Q: The target is a ribosomal-protein-alanine N-acetyltransferase from Alteromonadaceae: MHMTELTTERLRLRPFRTDDAGALNRINSRSEVMRYIGKPVETIRNTEDYLRESVLADYSKYGFGRHAVIEQHSGELIGFCGLKYLPDLDEVDIGYRLHPDYWGLGYATEAGQATMKFGREKLGLSRIIGIAMDENTASIEVLKKLGLKPDGRVNHLGTECARFLWQA

The starting design is a 78-residue minibinder: VTADLPEAGNADELIAIVEEQIAAARKLKSSESTERLIDTLEGLKIRAKFSRSSPEAVRRGQAFLRDLLEAFLAEQAR

The predicted pose of the binder on its target:
Amino acid sequence: MHMTELTTERLRLRPFRTDDAGALNRINSRSEVMRYIGKPVETIRNTEDYLRESVLADYSKYGFGRHAVIEQHSGELIGFCGLKYLPDLDEVDIGYRLHPDYWGLGYATEAGQATMKFGREKLGLSRIIGIAMDENTASIEVLKKLGLKPDGRVNHLGTECARFLWQA
Amino acid sequence: VTADLPEAGNADELIAIVEEQIAAARKLKSSESTERLIDTLEGLKIRAKFSRSSPEAVRRGQAFLRDLLEAFLAEQAR
Repeated sequence: MHMTELTTERLRLRPFRTDDAGALNRINSRSEVMRYIGKPVETIRNTEDYLRESVLADYSKYGFGRHAVIEQHSGELIGFCGLKYLPDLDEVDIGYRLHPDYWGLGYATEAGQATMKFGREKLGLSRIIGIAMDENTASIEVLKKLGLKPDGRVNHLGTECARFLWQA
Repeated sequence: VTADLPEAGNADELIAIVEEQIAAARKLKSSESTERLIDTLEGLKIRAKFSRSSPEAVRRGQAFLRDLLEAFLAEQAR
């Protein structure tokens, strides 16, 4: 399955490759990035395995997944953004994670808007959720800017989260 | 497991066909190839479920299903 590349004003969202592991590992080893997420990635090899076994596997299985977010001016991989099927909730989720140096610049919203458009227009999705712990107010603000509205609470893999919903 | 499939006119019909193929594949001898087939079929079911409003997505899913099953059967025939 060929994954679609997306372009925005400042960003390029492209499929991950296994050789992105170093750049992604640098982001995922930041404590402020992982605050509301369970485990840190130990090594570049573990990140490489995650890319192969989870991220790239999703592309083949579902035809969608997390995109690498590239800042066009620098060419730097600054994080990820994309859609993911969450089996425990039986929902398609939008998620994003950026290196702290790129927080507060509107990049998560910009990447998320392109991702929402891709889900609606190319995939034909009629609903997309977002989830976040209540304390993760930055993520919640991005979800609201993407047009998702509060829609109750869910337990995702043992963690209580606020749920947000966009529905066609 | 067969590549000789009825036409699906919508997502629900495609999902039903895929579920039948999953059930058939589960009756085969367990192998890496059979497990990959089942995993891929489960993914196609999910794609169809979430793209009901797109006739184009249904058509692409049906073509993908046929190609997947033909490739699997050719591999088994070695």

How does it sit?

A: Every structure and outcome here comes from prediction, not from measurement. The binder mainly presents helix 2. Its Asp39 and Lys49 form salt bridges with target Lys61 and Asp90, respectively. Ile46 rests on target Tyr62 and Tyr85, Arg47 on target Met1 and Tyr62, and Phe50 on target Tyr85, Glu91, Val92 and Arg127. In the following loop, Ser53 hydrogen-bonds to the backbone of target Gly124, while the binder's Phe64, in helix 3, meets target Met1.

Q: What does Lys27→Ala/Asp39→Thr/Phe50→Glu do to the binder?

A: Predicted affinity falls sharply, so the start remains the working design. No reliable pose emerges. Lys27, in helix 1, has no lasting target contact, but the other changes remove a salt-bridge partner and put an acid near target Asp90. Either could be responsible.

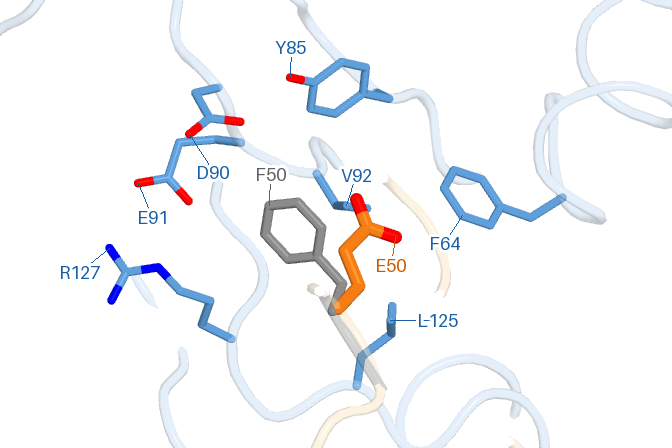
Phe50→Glu overlaid on the earlier pose near target Tyr85 and Asp90, with the old side chain gray, the new orange and target residues blue. Each close-up shows one of several predicted models, with close polar atoms joined by dashes; the text goes by what most predictions agree on, which may be fewer bonds.

Q: And Ser51→Ile, in the loop?

A: It is predicted to be tolerated, with no real gain, and is not kept. Serine grazes target Leu123 and Gly124; isoleucine settles against Gly124, apparently adding little.

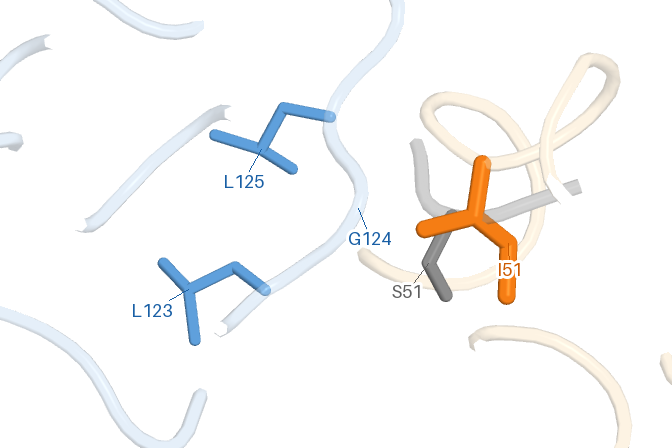
Ser51→Ile beside target Leu123, Gly124 and Leu125.

Q: What about Ser53→Asp?

A: Computed binding goes up, and Asp53 joins the working design. The hydrogen bond to target Gly124 gives way to a faint contact with target Ser126, which does not explain the gain.

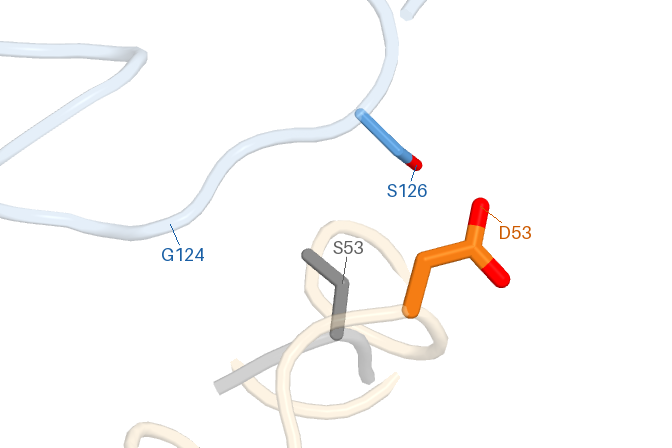
Ser53→Asp with target Gly124 and Ser126.

Q: How does Asp39→Asn/Ser51→Ile/Phe64→Tyr fare?

A: This step is predicted to be advantageous, and all three changes carry forward. Asn39 lies against target Lys61 without the salt bridge, Ile51 only brushes target residues 123–126, and Tyr64 loses the contact with target Met1. Elsewhere, binder Thr40 gains a hydrogen bond to target Ser60's backbone, Phe50 reaches target Asp90, and Arg47 shifts its packing from target Tyr62 to target Phe64. Binder Arg60 loses its bond to target Lys122's backbone. The interface seems to resettle, and no single change can take the credit.

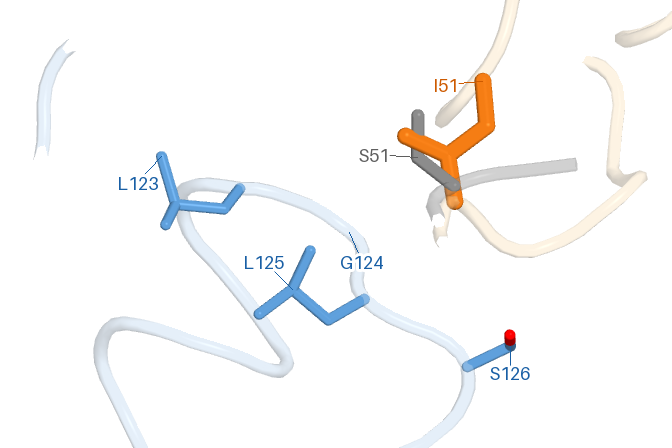
Ser51→Ile alongside target Leu123 through Ser126.

Q: What follows from Thr40→Val/Gly43→Leu/Arg60→Met?

A: The variant is predicted to bind far worse and is dropped. Its placement is uncertain. Valine and methionine cannot make the side-chain hydrogen bonds that Thr40 and Arg60 offer the target backbone at Ser60 and Glu121. Leucine may also crowd target Lys61 and Tyr62. These effects cannot be separated here.

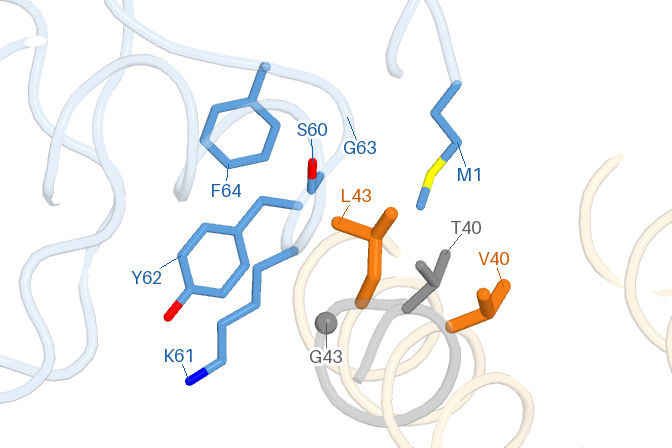
Gly43→Leu and Thr40→Val near target Ser60, Lys61 and Tyr62.

Q: And Gly43→Trp alone?

A: Computed binding goes down steeply, with no dependable pose. Glycine, in helix 2, just skims target Lys61 and Tyr62, so its lack of a side chain probably lets the helix approach closely. Gly43 stays.

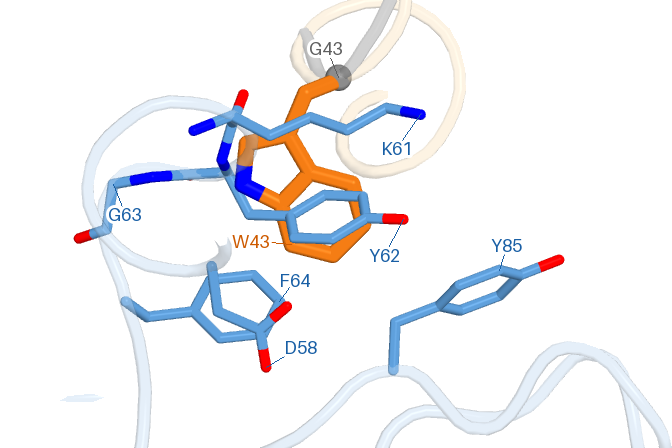
Gly43→Trp overlaid on the earlier pose near target Lys61 and Tyr62.

Q: What about Arg47→Leu, one helical turn along?

A: It is predicted to bind more weakly and is set aside. Arginine hydrogen-bonds to target Tyr62's backbone and lies against target Phe64 and Leu123. Leucine, shorter and nonpolar, makes only glancing contacts. Binder Thr40 and Phe50 also lose target Ser60 and Asp90, respectively, suggesting that arginine helps seat the whole helix.

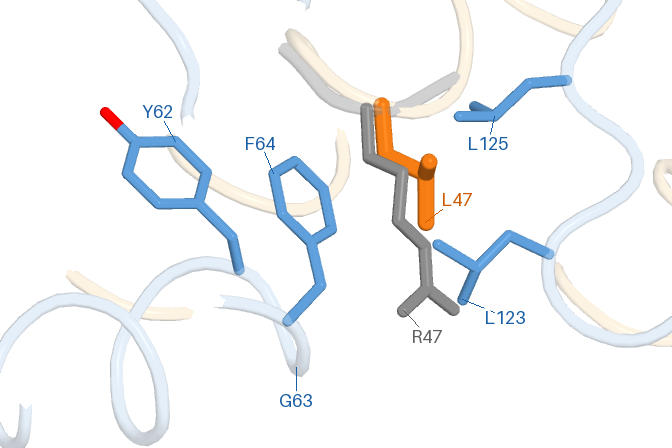
Arg47→Leu with target Tyr62, Phe64 and Leu123.

Q: How does Lys49→Glu/Phe50→Lys/Ile51→Val turn out?

A: It is predicted to be severely damaging, and none of it is kept. Glu49 loses the salt bridge to target Asp90. Lys50 forms its own and still meets target Tyr85, but gives up the ring's contacts with target Glu91, Val92 and Arg127. Val51 rests on target Gly124 and Leu125. Plausibly, a relocated charge pair cannot replace broad aromatic packing, though no change is isolated.

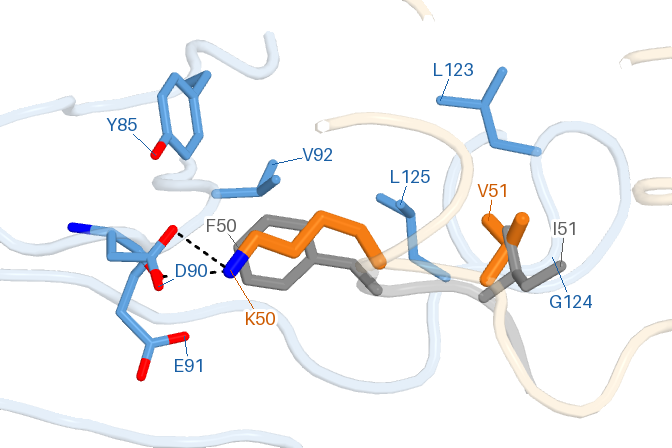
Phe50→Lys and Ile51→Val near target Tyr85, Asp90 and Gly124.

Q: And Phe50→Tyr/Ile51→Val/Arg52→Lys?

A: Predicted affinity falls a long way, so the working design stands. There is no trustworthy pose to inspect. Tyrosine's hydroxyl may not fit where Phe50 meets the target's strands, and lysine may not reproduce Arg52's hydrogen bonds to the backbone of target Arg120 and Leu125. Even conservative changes can be costly together.

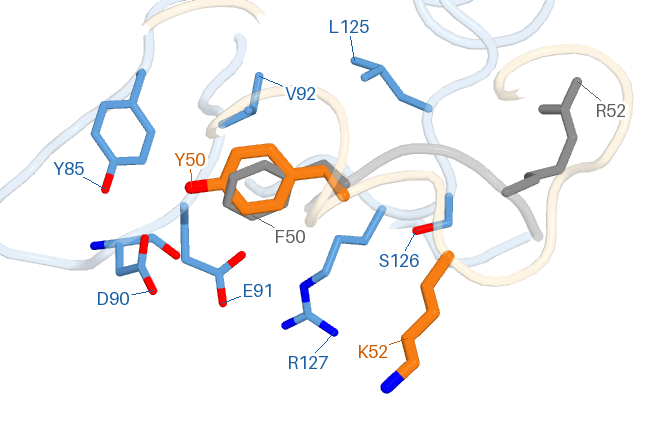
Phe50→Tyr and Arg52→Lys overlaid on the earlier pose near target Tyr85, Val92 and Ser126.

Q: What does Arg60→Leu do, in helix 3?

A: The design is predicted to bind much more tightly, and Leu60 is adopted. A hydrogen bond to target Glu121's backbone is replaced by light contacts with target Glu121, Lys122 and Gly124, which hardly account for so large a gain. Removing a flexible positive side chain near target Lys122 may help.

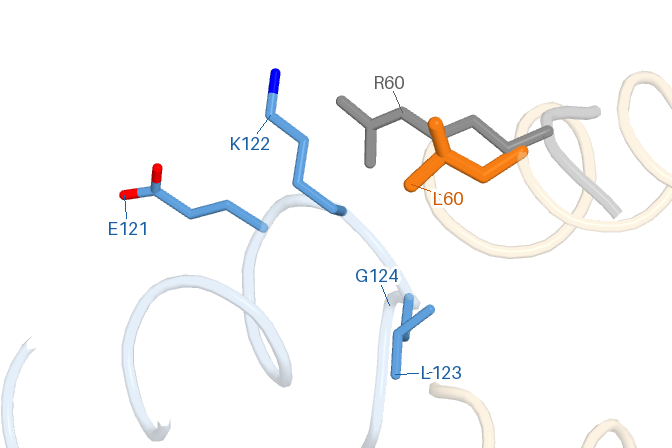
Arg60→Leu beside target Glu121, Lys122 and Gly124.

Q: And Leu60→Phe?

A: That is predicted to be highly damaging, so leucine stays. No convincing pose remains. Greasiness alone seems insufficient: a rigid ring may not fit where leucine or a flexible arginine can.

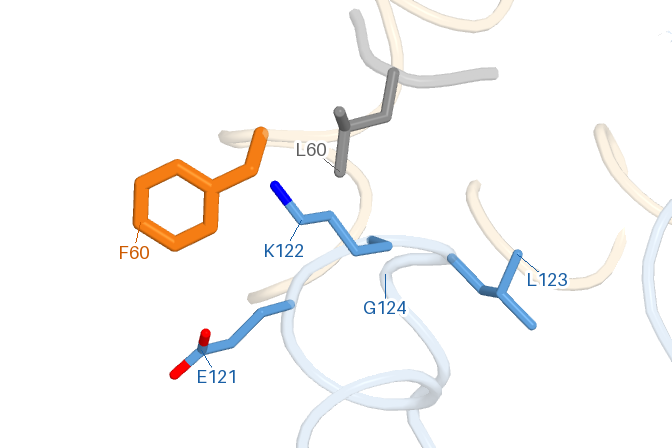
Leu60→Phe overlaid on the earlier pose near target Glu121 through Gly124.

Q: What about Leu69→Ile, further along that helix?

A: Computed binding is essentially unchanged, and Leu69 is retained. Neither side chain steadily engages the target. Neighboring binder Leu68 picks up target Met1, without evident benefit.

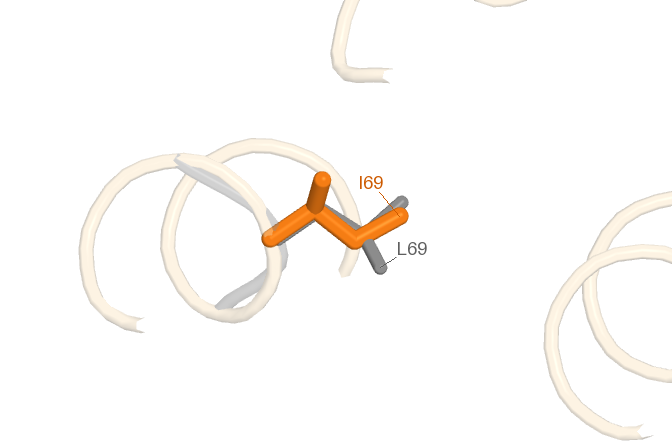
Leu69→Ile, with no target residue close enough to draw.

Q: How does Asn39→His fare?

A: Predicted affinity falls, and Asn39 stays. Both side chains lean on target Lys61, so the contacts leave the loss unexplained.

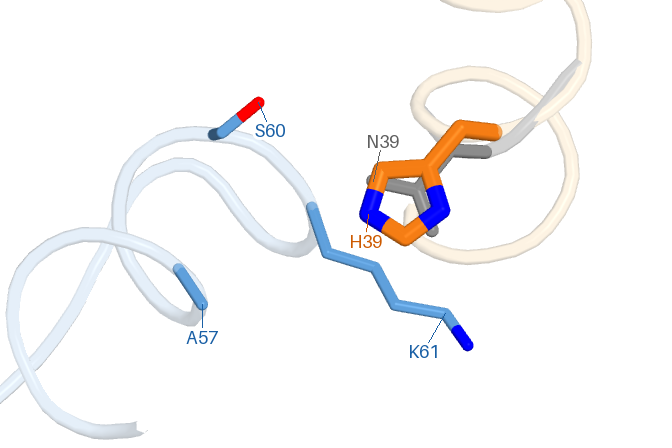
Asn39→His with target Ala57, Ser60 and Lys61.

Q: And the binder's Tyr64→Leu?

A: It is predicted to bind worse and is discarded. Tyrosine lightly touches target Tyr62 and Gly63, whereas leucine finds no steady partner. Binder Arg52 also loses its bond to target Leu125, and Ala57 its contact with target Gly124. The ring may support the interface indirectly.

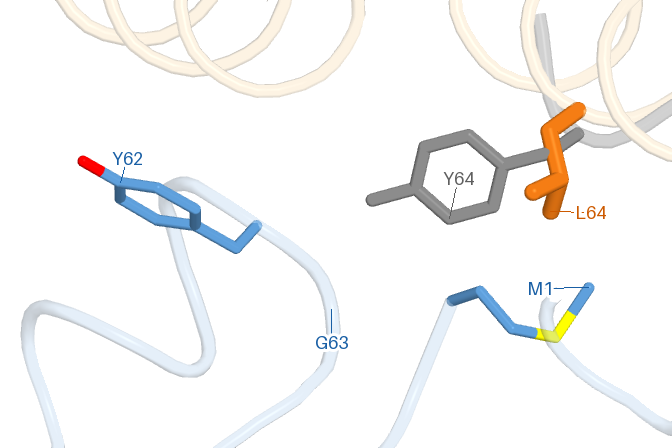
Tyr64→Leu near target Met1, Tyr62 and Gly63.

Q: What happens with Ile46→Trp, in helix 2?

A: Computed binding goes down dramatically, and Ile46 remains. Isoleucine nestles against target Tyr62 and Tyr85, while the tryptophan variant cannot be placed reliably. Its double ring is probably too bulky for that space.

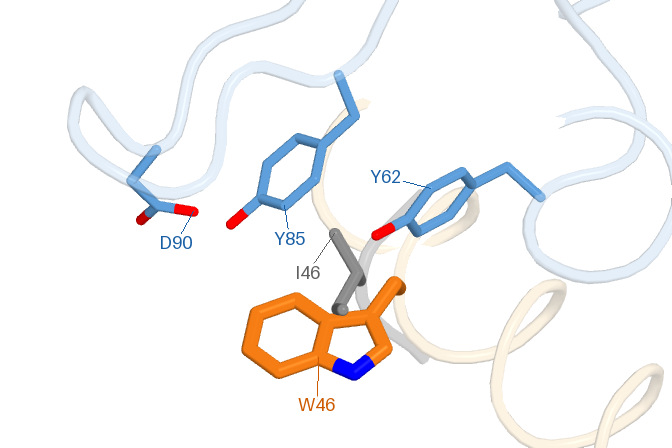
Ile46→Trp overlaid on the earlier pose near target Tyr62, Tyr85 and Asp90.

Q: And Arg52→Val, in the loop?

A: This step is predicted to be damaging and is not kept. Valine preserves the backbone-to-backbone hydrogen bond with target Gly124 and still touches target Ser126. It loses the bonds to target Arg120 and Leu125 and the packing against target Gly124 and Ala168; binder Ala57 also leaves Gly124. Arginine's reach and polar tip both appear useful.

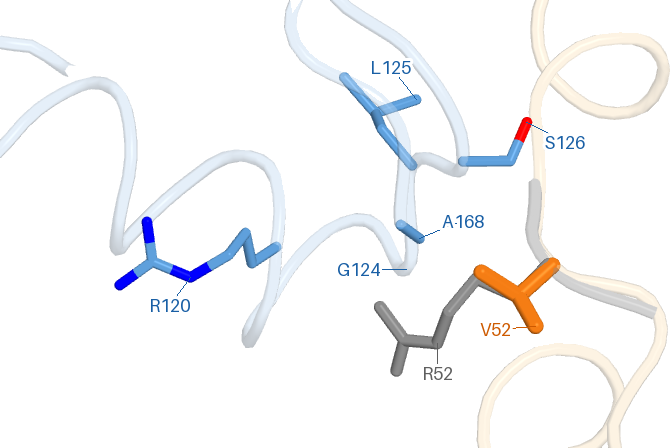
Arg52→Val with target Arg120, Gly124, Leu125, Ser126 and Ala168.

Q: Which design comes out best?

A: The one carrying Asp39→Asn/Ser51→Ile/Ser53→Asp/Arg60→Leu/Phe64→Tyr. It is predicted to bind far better than the start, with a confidently modelled interface. Its sequence is: VTADLPEAGNADELIAIVEEQIAAARKLKSSESTERLINTLEGLKIRAKFIRDSPEAVRLGQAYLRDLLEAFLAEQAR

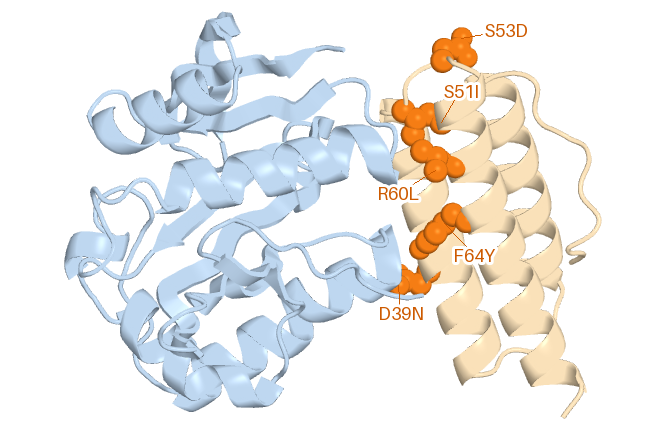
The final complex, with the target pale blue, the binder pale orange and side chains that differ from the start as orange spheres.

Q: So what does this target want from a binder?

A: The predictions favor a close-fitting helix 2, with tiny Gly43, medium-sized hydrophobic Ile46 against the target's tyrosines, and aromatic Phe50 across its strands, although Phe50 is only ever changed alongside other residues. Around these, the binder's Thr40, Arg47 and Arg52 donate hydrogen bonds to the target backbone, Lys49 pairs with target Asp90, and the backbone at positions 50 and 52 bonds to target Ser126 and Gly124.

At the binder's edges, they favor Asn39 over histidine, Asp53 over serine, Tyr64 over leucine and, especially, Leu60 over arginine. They argue against large rings at 43, 46 or 60, and against trading Arg47 or Arg52 for shorter nonpolar side chains.